# Minibinder mutations against an Mrr domain protein

The target was a type IV restriction endonuclease Mrr domain-containing protein from Alphaproteobacteria, possibly a single domain of it. The site spanned two helical stretches and their adjoining loops, faced by a 63-residue, two-helix minibinder.

Target sequence: MAQRPKPKTKTPVDYVKKVRRLNWDGLEALWTKIQERNTKGWAAGKAFEHLILRAFELSDVDVTWPYDVKLADQIVEQIDGMVQRDGLAALIEAKDYDANLNVEPLAKLRNQLLRRPSGVVGCAFSSKGFTDPAKTLAQYMSPQAILLWQQPEIGHLLTNTRDFKAALKKKHYWLLRTGSPDYDTRTDALP

Starting binder: QRRRDENDDRAQDLEEIIEFLQSELRQARRRFSGGDRRGKRAIKRLQELLREVQRELRKARRR

Here is the predicted structure of the unmutated complex.
């Protein structure tokens, strides 16, 4: 049996290795700390970003994180991550603001989608919610698509369903059928 | 080399959304030139959204 080397502690902190030690129960505990705004040991916003991407990883989804695009050895684009499975690829942006997300994070994510092949979607995760203008903007982004994920839905996924792959497929299906970018997976109201 | 000025990046993203919304508004005005009630509401919603994004752009430029 091959021994796994223990990672050496350095500055900066390797958040990918840190979060990969967490199973579903660990992610639920971290989610509680995010909700309490008490994420000591994490740089601002990093706990939520890595929690979301780890949740996809635990859901048997291929995850690229961090997702840095380089040109001539220079980073020209930074995205929290990309997920792909079963022919669907999504760019992931997770924002842990103590407020509803406004149009700005969606504008950024749409601009990133414009540089990808058609069929790639965006996923914007808010540790709270989205403002009404942000929700409206998401509805007008065709042919680009951004799926909106809010605090109560994320909490339910972490505590009950523990399957972000199925949730992604369901939200994408609902967007295709109805144009609604914010279908709440807790409702399970597919016809 | 990638720029580190977050306000410039934010402004660029918001400018691109503004261009997109302006195009959507032009298309909506052509599509609903007959002035029906649903068309007027759609145009009004696009105008309100455009104003909100322009407001955010001004904030990004002032930082």

Structures and binding changes alike came from computer prediction, not measurement. Each mutant was built on and compared with the baseline, the best design so far. Residues numbered above 100 belong to the target, the rest to the binder.

## The inner faces of the helices

D13Y/L46F changed an aspartate that lay against target A107 and K108 and hydrogen bonded to N111, and a leucine resting on Y140. Predicted binding trailed that of the baseline. The mutant had no reliable placement on the target. Either ring may have been too bulky, and the tyrosine also removed a negative charge beside K108.

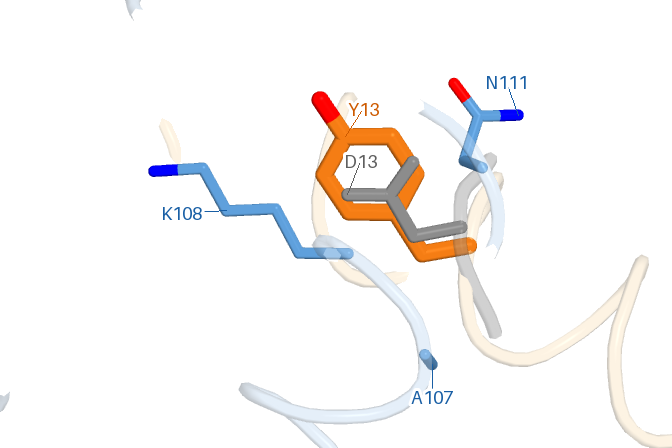
D13Y near target A107, K108 and N111, with the old side chain gray, the new one orange and target residues blue. Dashes in these pictures mark polar contacts in a single prediction; the discussion ignores those that don't recur across predictions.

Q1E/R45Y replaced a terminal glutamine with no lasting target contact and an arginine that grazed T136, Q139 and Y140. With both introduced, binding was expected to weaken. Y45 packed against Y140, while E1 stayed clear. This edge may prefer a flexible polar side chain, though the contacts did not explain the loss.

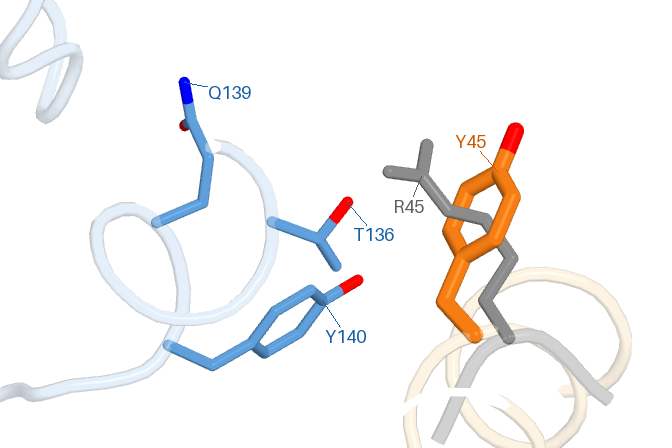
R45Y near target T136, Q139 and Y140.

I17D/L46R altered the isoleucine lying against target A107, R110 and L137, and the leucine on Y140. The modelled complex was much less stable, with no dependable binding position. Both mutations put charge into hydrophobic contacts, where shedding water was probably costly.

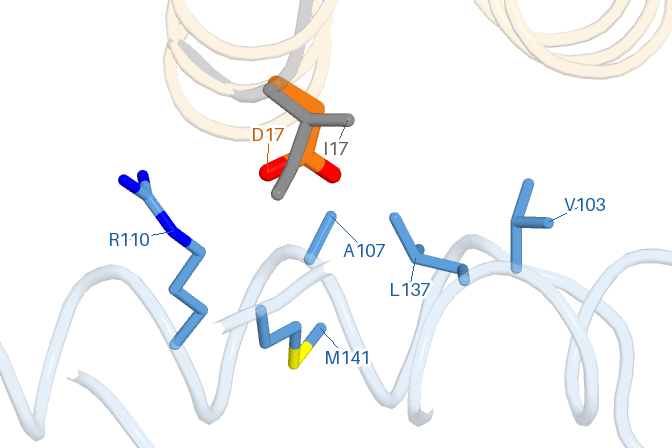
I17D overlaid on the earlier design's pose, with target V103, A107, R110, L137 and M141.

E16Y replaced a glutamate that only brushed target R110 and N111. The predicted binding outlook was neutral. Y16 packed against N111, but a contact on this polar rim apparently added little.

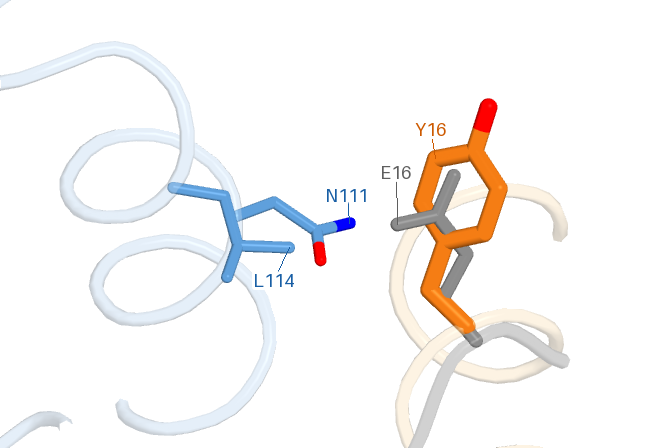
E16Y near target N111 and L114.

I17V/R29Q shortened the isoleucine against target A107, R110 and L137 and neutralized an arginine away from the interface. The computed hold on the target was tighter, and this mutant became the baseline. V17 kept A107 and L137 but no longer packed on R110, and Q29 made no steady contact. The smaller hydrophobe may have seated better, although the mutations were not separated.

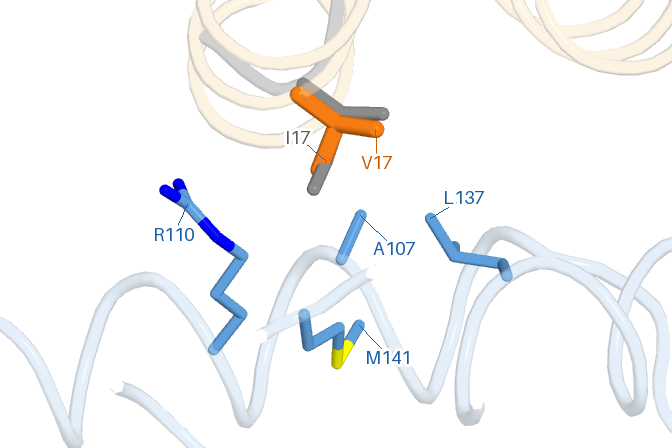
I17V near target A107, R110, L137 and M141.

## The surface around target V103 and P133

E56F replaced a glutamate that hydrogen bonded to target N102 and lay against V103. Predicted binding resembled that of the baseline, which was kept. F56 packed on N102, V103 and E104, and binder L14 also settled against E104. However, the hydrogen bond disappeared, as did binder R10's packing and salt bridge with E104, so gains and losses may have cancelled.

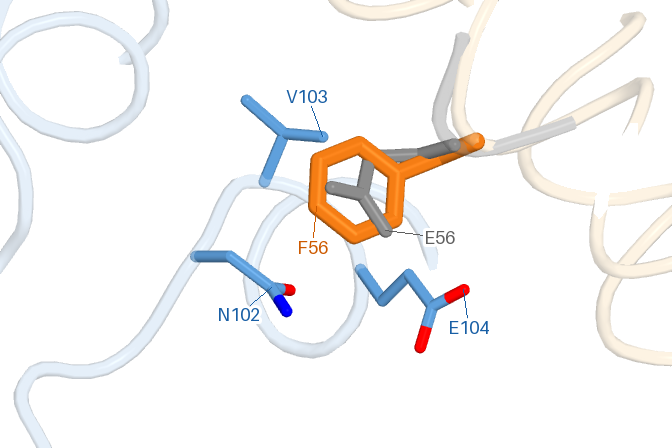
E56F near target N102, V103 and E104.

R2P/L49F changed an arginine outside the interface and the leucine nestled against target P133, T136 and L137. With this pair, binding was expected to weaken sharply. F49 kept those partners and reached Y140, and binder L14 gained packing on E104, but L21 lost L137 and V53 lost V103. The ring may have displaced its neighbors, while proline could have disturbed the start of helix 1.

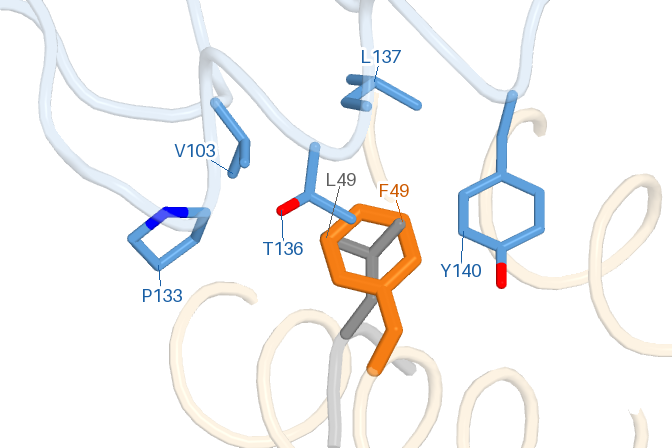
L49F, from R2P/L49F, near target V103, P133, T136, L137 and Y140.

A42V/L49F paired the same mutation of the leucine on target P133, T136 and L137 with enlargement of an alanine that skimmed Y140. The complex was predicted to be far less stable, and no trustworthy pose emerged. Crowding by F49, common to both mutants, was the likeliest cause, though it was never tested alone.

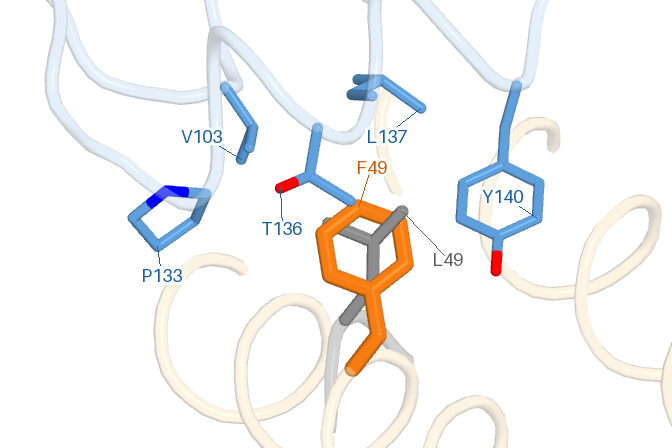
L49F, from A42V/L49F, near target V103, P133, T136, L137 and Y140.

D13S/L14Y changed the aspartate at target A107, K108 and N111, and a leucine now only lightly touching V103, E104 and A107. The computed outlook was strongly negative, and the binder's placement was uncertain. Serine lacked the charge that complemented K108, and tyrosine may have crowded the target helix.

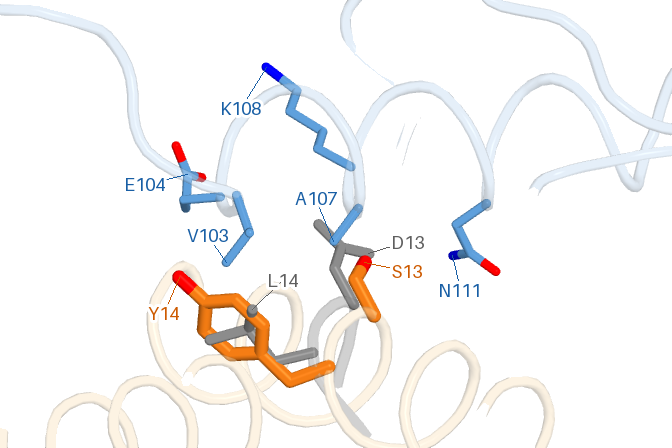
D13S/L14Y near target V103, E104, A107, K108 and N111.

R45P/E52L replaced an arginine now hydrogen bonded to target Q139 and a glutamate lying on P133. The predicted hold was much looser. L52 still packed on P133, but P45 lost the hydrogen bond and merely grazed Y140. Proline cannot donate a backbone hydrogen bond and probably distorted helix 2.

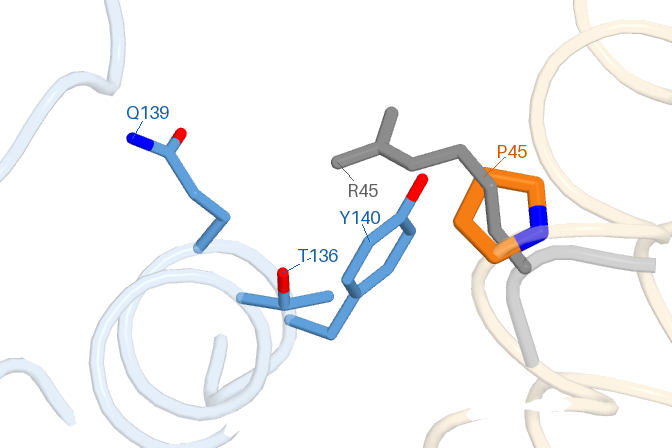
R45P near target T136, Q139 and Y140.

L49G/E52K removed the leucine side chain against target P133, T136 and L137 and reversed the charge beside P133. Modelled binding fell far behind the baseline, without a convincing pose. Glycine likely left a cavity and loosened the helix, though the lysine may have contributed.

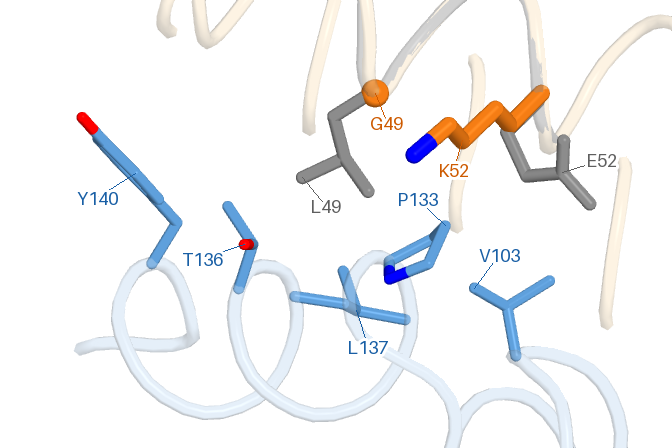
L49G/E52K overlaid on the earlier design's pose, with target V103, P133, T136, L137 and Y140.

## The binder's N-terminus

R3K exchanged an arginine that had no steady target contact. With lysine there, binding was expected to stay about the same. K3 also stayed off the target and preserved the charge.

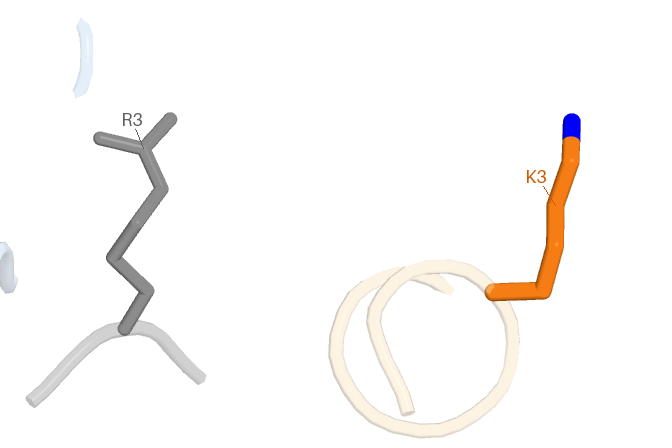
R3K, with the old binder overlaid on the new pose and no target residue close enough to draw.

Q1A trimmed the first residue, likewise outside the interface. The modelled complex was about as stable as before. A1 made no lasting contact, suggesting that this end mattered little to recognition.

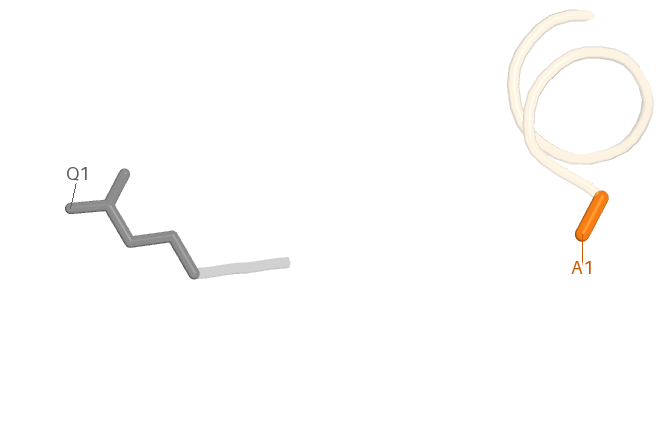
Q1A, with the old binder overlaid on the new pose and no target residue within drawing range.

## The rim from target E104 to S142

E24K reversed the charge of a helix 1 glutamate with no steady target contact. The predicted outlook was positive, and the mutant became the baseline. K24 hydrogen bonded to the backbone of target S142. Lysine can donate to an exposed carbonyl as glutamate cannot, which plausibly explained the gain.

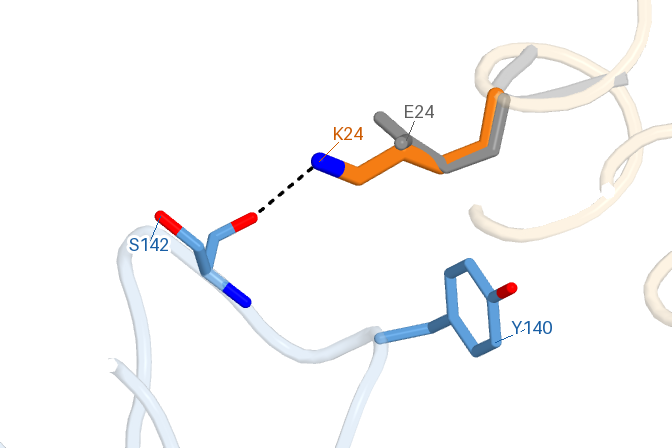
E24K near target Y140 and S142.

F20M/E52A replaced a phenylalanine against target R110 and M141 and the glutamate on P133. The computed hold was tighter, and both mutations were carried forward. M20 retained R110 but not M141, and A52 still packed on P133. Binder K24 gained packing on Y140, while R45 packed on T136 and hydrogen bonded to Y140. Slimmer side chains may have let the helices settle closer, but neither mutation could be credited alone.

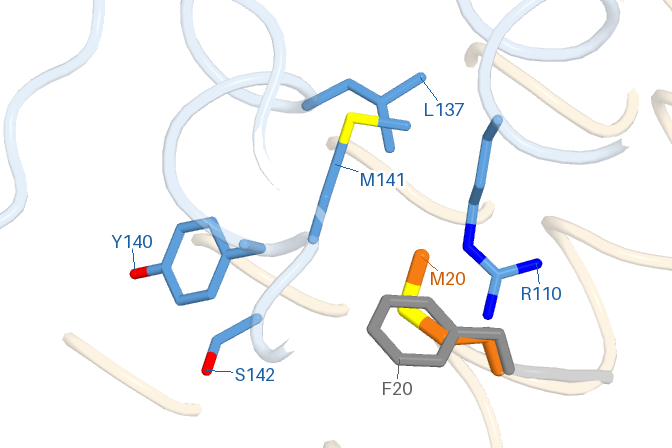
F20M near target R110, L137, Y140, M141 and S142.

D13E lengthened the aspartate that touched target A107 and K108 and hydrogen bonded to N111. Predicted binding was similar to that of the baseline, so D13 stayed. E13 packed against the same residues without the hydrogen bond, and binder R45 lost its bond to Y140. Keeping the negative charge near K108 may have been enough.

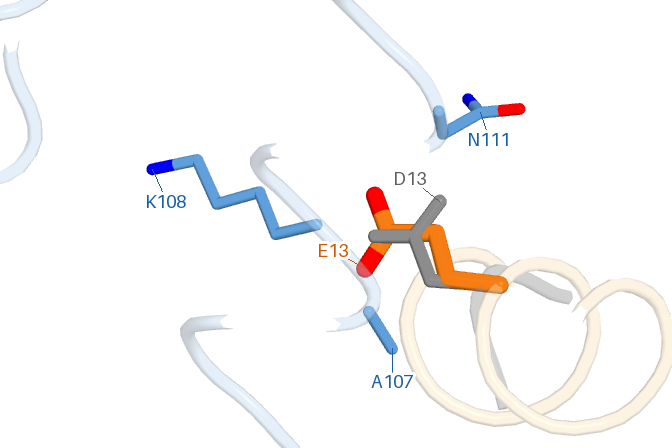
D13E near target A107, K108 and N111.

R10K/R45E changed the arginine salt-bridged to target E104 and the arginine that packed on T136 and Y140 and hydrogen bonded to the latter. Binding was expected to remain about the same, and the baseline stood. K10 lost steady contact, E45 kept the packing and hydrogen bond with Y140, and binder M20 gained M141. Neither arginine appeared essential, although opposing effects could have cancelled.

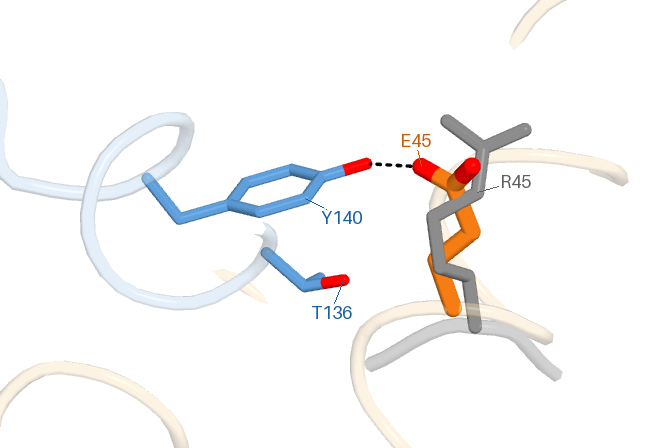
R45E near target T136 and Y140.

L14Y/K24R changed the leucine skimming target V103, E104 and A107, and the lysine that lay on Y140 and bonded to the S142 backbone. The complex was predicted to be less stable. Y14 packed on the residues leucine had skimmed, and R24 kept lysine's contacts while adding a bond to the Y140 backbone, but binder R45 lost T136. The added bulk may have shifted the binder. Both mutants containing L14Y fared worse, casting suspicion on the tyrosine.

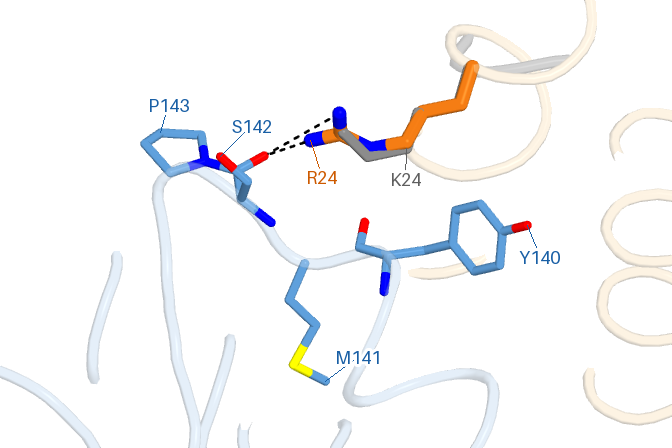
K24R near target Y140, M141, S142 and P143.

## The whole interface

The best design carried I17V/F20M/E24K/R29Q/E52A. Its predicted binding was far better than that of the starting binder, and its interface was modelled with confidence.

Final binder: QRRRDENDDRAQDLEEVIEMLQSKLRQAQRRFSGGDRRGKRAIKRLQELLRAVQRELRKARRR

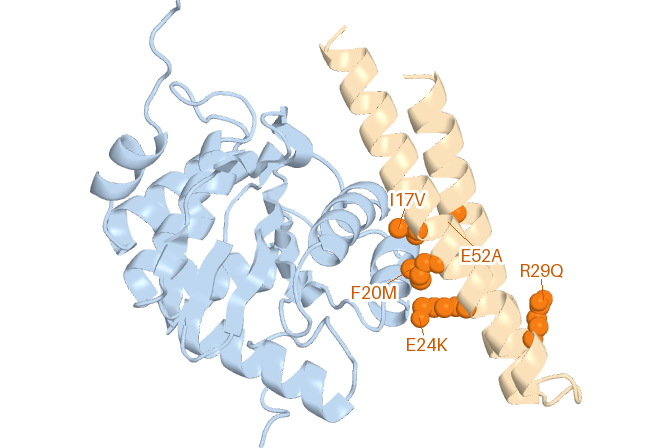
The final complex, with the target pale blue, the binder pale orange and side chains that differ from the start as orange spheres.

The predictions favored a hydrophobic center of modest, nonaromatic side chains. Binder V17 and L21 met target L137, with V17 also on A107, and M20 lay against R110. On helix 2, L46 rested on Y140, L49 on P133, T136 and L137, A52 on P133, and V53 on V103.

Around that center, they favored lysine at binder position 24 for the target's S142 backbone, an acid at 13 beside K108 and N111, and a flexible polar residue at 45 for Y140. Binder R10 and R63 formed salt bridges with E104, and E56 bonded to N102, although R10 and E56 appeared replaceable.

The changes to avoid, all inferred from paired mutations, were charge at binder positions 17 and 46, aromatic bulk at 13, 14, 45, 46 and 49, serine at 13, glycine at 49, and proline within a helix. Extra contacts alone did not ensure better predicted binding.